Side-chain replacements in a nanobody against a head-tail connector protein

The starting design is a nanobody modelled against a head-tail connector protein from Lactobacillaceae, with all three of its binding loops, the CDRs, resting on the target. Every structure and binding effect described here is computed, and none is measured.

Target sequence: MTVTASQLMASLNIDESESESTTVNTLISQASDLVKSSVDYNLTDDEYAKYPLFDAAVSSLATALYYDRSLSSGMPHAVTIMITHLQARLGGSNGTTVQTE

Starting nanobody: QVQLVESGGGVVQPGRSLRLSCAASGFSGFIIREGWYRQAPGKQRELVASINFITGFINYADSVKGRFTISRDNSKNTMYLQMNSLKPEDTAVYYCATRAWFRSSGRISDHWGQGTQVTVSS

Backbone model:
Amino acid sequence: MTVTASQLMASLNIDESESESTTVNTLISQASDLVKSSVDYNLTDDEYAKYPLFDAAVSSLATALYYDRSLSSGMPHAVTIMITHLQARLGGSNGTTVQTE
Amino acid sequence: QVQLVESGGGVVQPGRSLRLSCAASGFSGFIIREGWYRQAPGKQRELVASINFITGFINYADSVKGRFTISRDNSKNTMYLQMNSLKPEDTAVYYCATRAWFRSSGRISDHWGQGTQVTVSS
Repeated sequence: MTVTASQLMASLNIDESESESTTVNTLISQASDLVKSSVDYNLTDDEYAKYPLFDAAVSSLATALYYDRSLSSGMPHAVTIMITHLQARLGGSNGTTVQTE
Repeated sequence: QVQLVESGGGVVQPGRSLRLSCAASGFSGFIIREGWYRQAPGKQRELVASINFITGFINYADSVKGRFTISRDNSKNTMYLQMNSLKPEDTAVYYCATRAWFRSSGRISDHWGQGTQVTVSS
């Protein structure tokens, strides 16, 4: 399952136009890259496709980018939660929780 | 321009400790992941330790677990690698690397330091 500009724009009540579709496609691509880079960029699209949570994270992040291109408050908290769950399921992770000094 | 500057390398005897630092500057965005990599003569560069800033996960190579600790001082934008119980096999050039999202472009890019030599020998 893949996030499309038409689906996202419909869910946000954004009227379709060539310029809006082009913008939203770019934001979806950027959001997808950011989610993958936060989980594991080397995993394949087929591996991510097994998890509807991936599409939810991409949709949520693309929405945030649509309304705040600079992500002025950083990664949205809801997206961070989704990414953390995705990493737990996909990563076979060797990680421990970060300790800051 | 993003710059990563490693320091703290040197020559030490087996069993001793070193602390590496990686100071970052010129960043405009947020960090996704930071890590330490090393490359021994004639070998491929390998991950030593990394911090995922989005999820909070820390990953260590099996060969350094229990001996090395990665940490960060966010106020100084500086990452550290505490290397204890050093072995001759730890001899390598150590590099810091950052994957970051940049507000100006909306893009993700990787940045590497120039490296610092660590030599563990009698």

Numbering runs sequentially along each chain, without an antibody scheme. The nanobody's Phe30 and Ile32 in CDR1, with Trp101 and Ile108 in CDR3, gather around Leu34 on a target helix. CDR2 lies against the helical target residues Thr80, Ile83, Thr84 and Gln87, and forms backbone hydrogen bonds with target Thr96 and Val98. Each candidate is compared with the working design, meaning the best so far. Residues belong to the nanobody unless identified as the target's.

1. Problem: Arg33 in CDR1 hydrogen-bonds to the backbone of target Ser37. What does R33P do? Solution: It is predicted to impair binding greatly, and no reliable pose emerges. Proline restricts the backbone and lacks an amide hydrogen, so it may distort the end of CDR1. Arg33 stays.

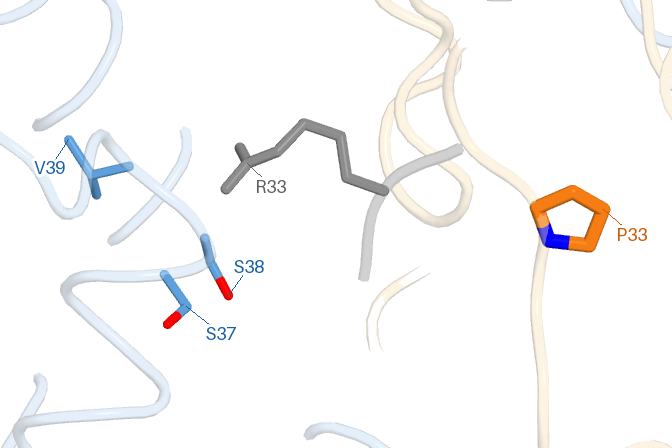
R33P laid onto the earlier pose, with the old side chain gray, the new one orange, and target Ser37, Ser38 and Val39 blue. In every panel, a dashed line is a polar contact in that particular model; a bond that most other predictions lack is treated as absent in the text.

2. Problem: Ser105 in CDR3 only grazes target Gln30. How does S105M fare? Solution: The replacement is predicted to impair binding and is dropped. Methionine finds no lasting contact. Trp101 takes over from Arg103 in hydrogen-bonding to the backbone of target Ser70, while Phe30 loses target Leu34, suggesting that the larger residue unsettles the loops.

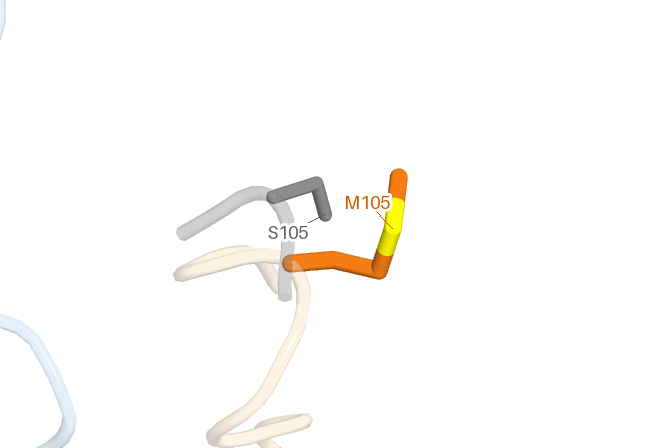
S105M, with no target residue near enough to draw.

3. Problem: Ile108 in CDR3 rests against target Asp33 and Leu34. What follows from I108V? Solution: This candidate is predicted to improve binding and becomes the working design. Valine keeps target Leu34 and trades target Asp33 for Ser37. Still branched but one carbon smaller, it probably fits this helix more comfortably.

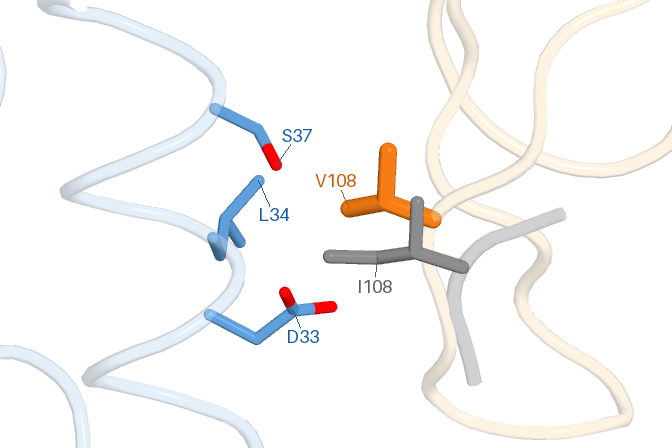
I108V beside target Asp33, Leu34 and Ser37.

4. Problem: Arg103 in CDR3 lies against target Ser70 and hydrogen-bonds to its backbone. What is the effect of R103G? Solution: Removing the side chain is predicted to impair binding, so arginine remains. Glycine merely brushes target Arg69 and Ser70. Elsewhere, Trp101 gains target Leu65 and Ile54 loses target Thr80. Lost packing and a more flexible loop are plausible causes.

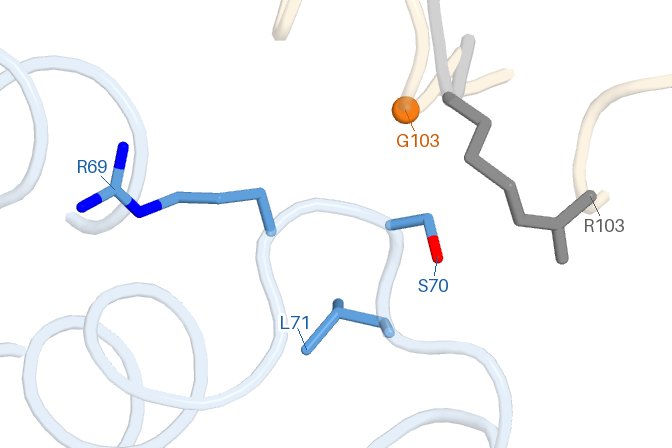
R103G with target Arg69, Ser70 and Leu71.

5. Problem: Phe30 in CDR1 nestles among target Leu34, Leu71, Gly74 and Met75. How does F30T compare? Solution: It is predicted to impair binding severely and is rejected. The nanobody cannot be placed with confidence. Threonine is probably too small and polar to cover this hydrophobic patch.

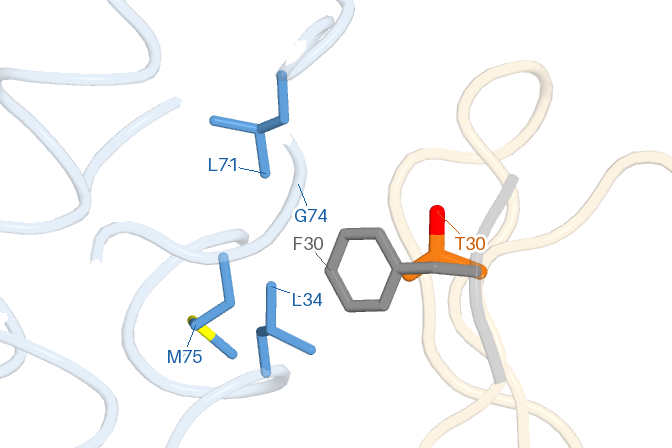
F30T laid onto the earlier pose, among target Leu34, Leu71, Gly74 and Met75.

6. Problem: Trp101 in CDR3 touches target Leu34, Ser70 and Leu71. What happens with W101F? Solution: The change is predicted to impair binding greatly, and tryptophan stays. Phenylalanine reaches target Leu34, Leu65 and Leu71 but misses Ser70, and Val108 loses target Ser37. The smaller ring, with no polar group, may suit the leucines without matching the site's polar edge.

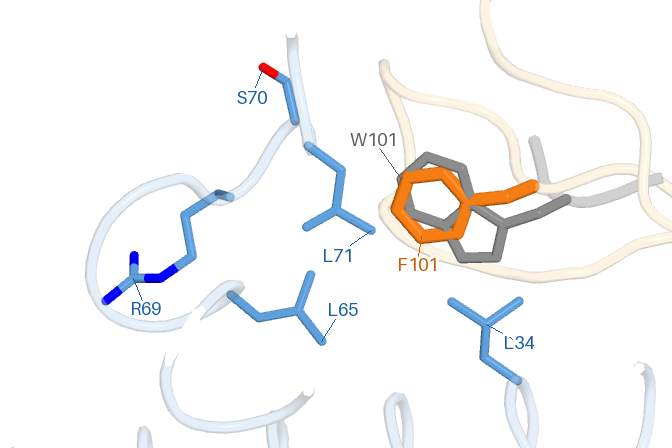
W101F near target Leu34, Leu65, Ser70 and Leu71.

7. Problem: With Trp101 still against target Leu34, Ser70 and Leu71, what does W101M do? Solution: Methionine is predicted to impair binding sharply and is discarded. No dependable pose results. A flexible hydrophobic chain seems a poor substitute for a broad, rigid ring.

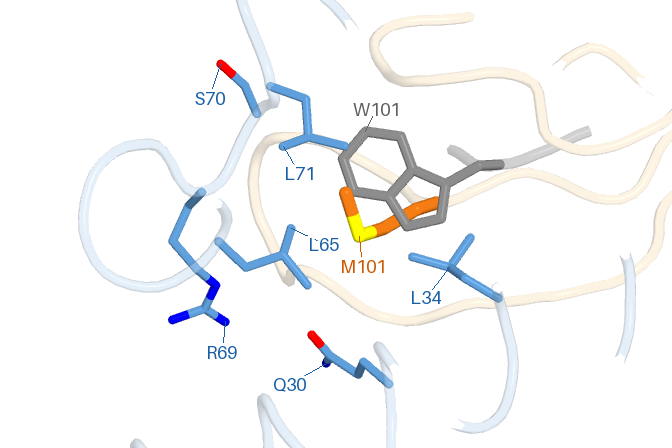
W101M amid target Leu34, Leu65, Ser70 and Leu71.

8. Problem: Phe57 in CDR2 now leans on target Gln87. What comes of F57R? Solution: Predicted binding is essentially unchanged, and the working design keeps phenylalanine. Arginine also lies against target Gln87, so this polar neighbour apparently accepts either a ring or a long charged chain.

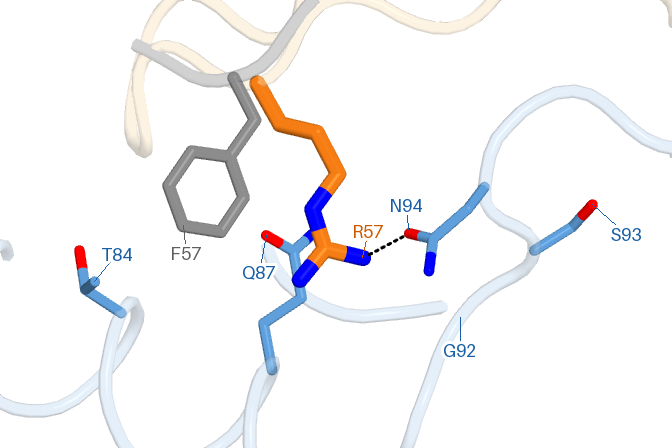
F57R with target Thr84, Gln87 and Ser93.

9. Problem: Ile54 in CDR2 sits among target Ser38, Met75, Thr80 and Ile83. How does I54N fare? Solution: It is predicted to impair binding heavily and is set aside. The modelled placement becomes uncertain. Asparagine probably brings an amide into largely nonpolar surroundings that cannot replace its hydrogen bonds with water.

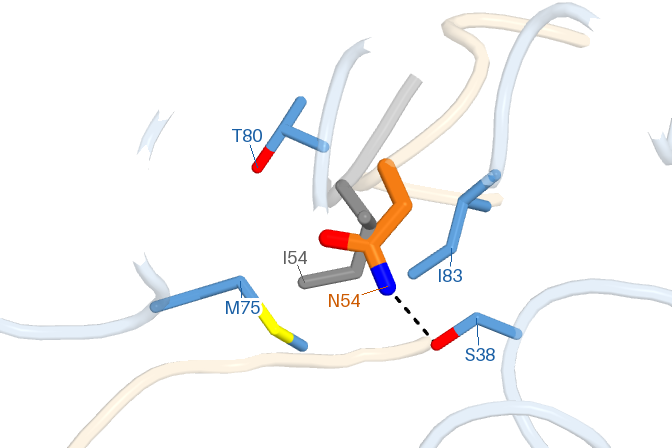
I54N beside target Ser38, Met75, Thr80 and Ile83.

10. Problem: Given the same target neighbours for Ile54, what about I54L? Solution: Leucine is predicted to impair binding, though less than asparagine, and isoleucine remains. It keeps target Met75 and Ile83 but loses Ser38 and Thr80. Asn52 and Thr55 also lose their hydrogen bonds to target Ser38 and Gln87, and Thr55 leaves target Ile83. Branching appears to matter alongside hydrophobicity, perhaps by seating CDR2.

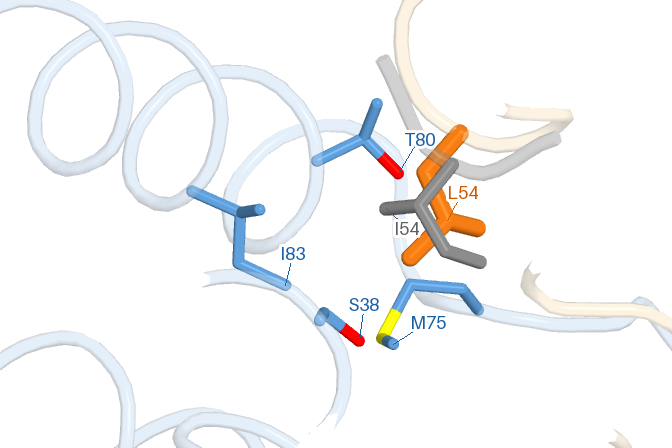
I54L with target Ser38, Met75, Thr80 and Ile83.

11. Problem: Ile32 in CDR1 presses against target Leu34, Ser37 and Ser38. What does I32S bring? Solution: This replacement is predicted to impair binding greatly and is not kept. No trustworthy pose is found, probably because small, polar serine leaves that helix face uncovered.

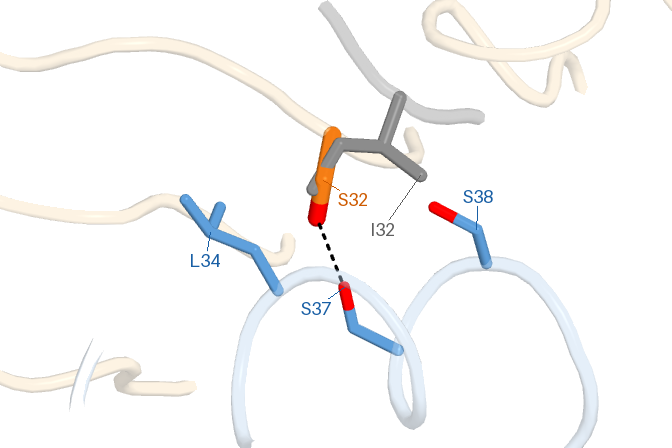
I32S near target Leu34, Ser37 and Ser38.

12. Problem: The nanobody's Glu34, in CDR1, has no persistent target contact. What is the effect of E34M? Solution: It is predicted to improve binding and joins I108V in the working design. Methionine has no persistent contact either, and Ile54 loses target Ser38, so the contacts do not explain the gain. A hydrophobic residue here might support the loop from within.

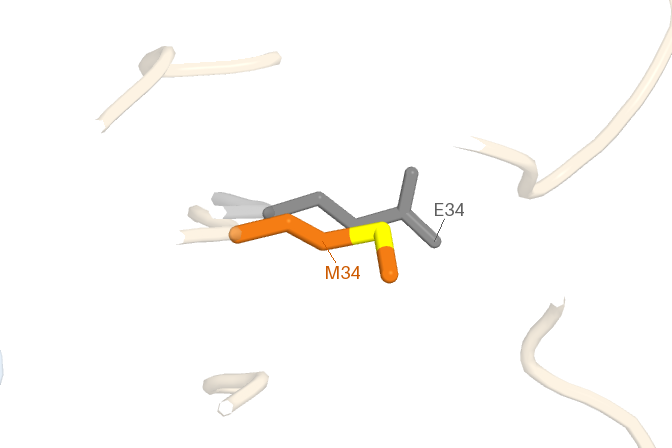
E34M, with no target residue within drawing range.

13. Problem: In the current working design, Arg33 rests on target Val98. How does R33I compare? Solution: Isoleucine is predicted to improve binding and is carried forward. It spans target Thr96, Thr97 and Val98, while Ser50 gains packing and hydrogen bonds with target Thr96. A compact nonpolar side chain probably suits these methyl-bearing residues and lets the segment settle closer, without proline's backbone constraint.

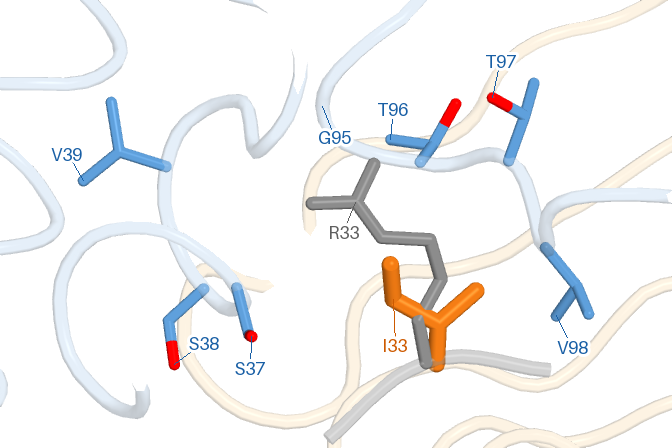
R33I with target Ser37, Thr96, Thr97 and Val98.

14. Problem: Trp101 continues to touch target Leu34, Ser70 and Leu71. What follows from W101Y? Solution: The candidate is predicted to impair binding and is dropped. Tyrosine holds both target leucines but loses Ser70. Meanwhile, Arg99 gains target Tyr41 and Asn59 loses target Ser93. As with phenylalanine, a single ring seems unable to span the site.

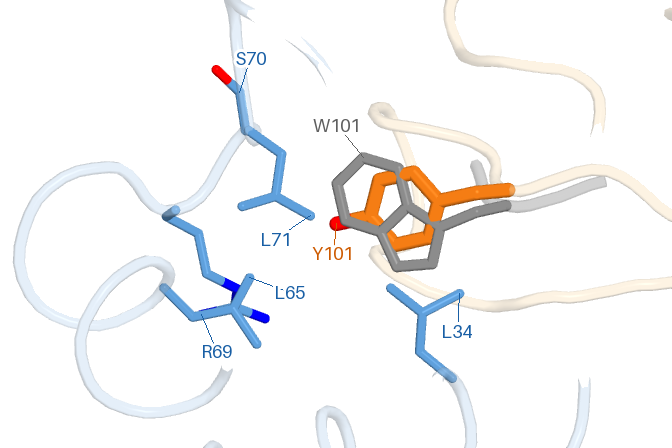
W101Y beside target Leu34, Leu65, Ser70 and Leu71.

15. Problem: Arg103 now hydrogen-bonds to the backbone of target Ser70 and Leu71 while resting on that serine. What does R103T do? Solution: Predicted binding stays about level, and arginine is retained. Threonine loses the hydrogen bonds but still touches target Ser70, while Asn59 gains target Thr96 and Trp101 gains target Leu65. Set beside glycine, this suggests that packing or loop stiffness matters more than those bonds.

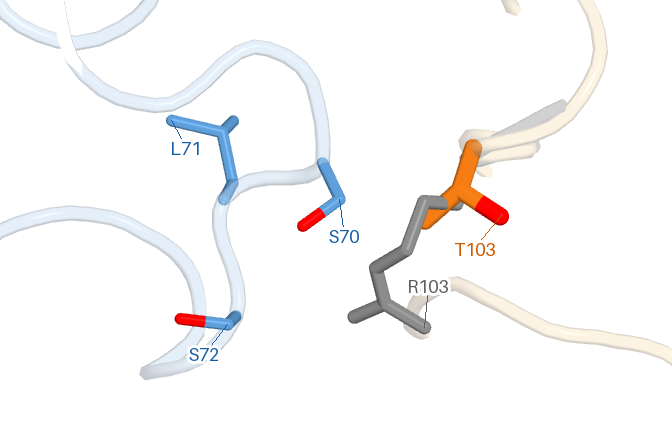
R103T near target Ser70, Leu71 and Ser72.

16. Problem: Gly106 in CDR3 just skims target Gln30. How does G106R fare? Solution: It is predicted to leave binding much the same and is not adopted. Arginine hydrogen-bonds to target Gln30 and lies against both it and target Arg69. The cost of ordering a long chain beside another positive charge may cancel the benefit.

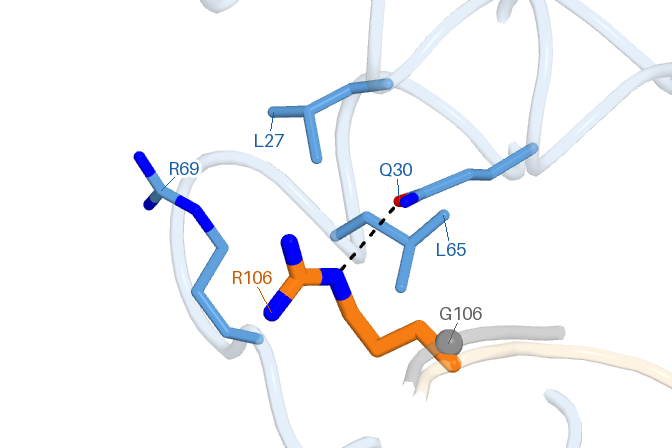
G106R with target Leu27, Gln30, Leu65 and Arg69.

The best design of the series carries I108V, E34M and R33I. Together they are predicted to improve binding greatly over the start, with a confidently modelled interface.

Final nanobody: QVQLVESGGGVVQPGRSLRLSCAASGFSGFIIIMGWYRQAPGKQRELVASINFITGFINYADSVKGRFTISRDNSKNTMYLQMNSLKPEDTAVYYCATRAWFRSSGRVSDHWGQGTQVTVSS

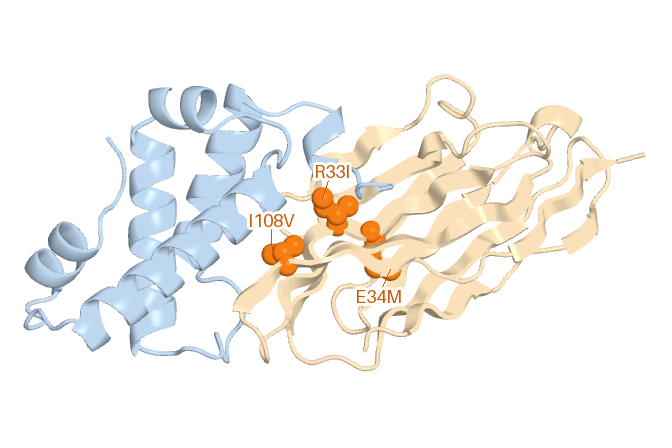
The whole final complex, with the target pale blue, the nanobody pale orange, and side chains that differ from the start as orange spheres.

Against this target, the predictions favor well-fitted hydrophobic side chains. Around target Leu34 and Leu71, these are aromatic Phe30, broad Trp101, branched Ile32, and valine rather than isoleucine at nanobody position 108. Ile54 suits the helix bearing target Thr80 and Ile83, and Ile33 suits the stretch from target Thr96 to Val98. Methionine is favored over glutamate at nanobody position 34, for reasons that remain unclear.

Other nanobody positions allow more choice: 57 accepts phenylalanine or arginine, 106 glycine or arginine, and 103 arginine or threonine, both of which reach target Ser70. The predictions argue against polar replacements at 30, 32 and 54, leucine at 54, smaller side chains at 101, proline at 33, glycine at 103 and methionine at 105.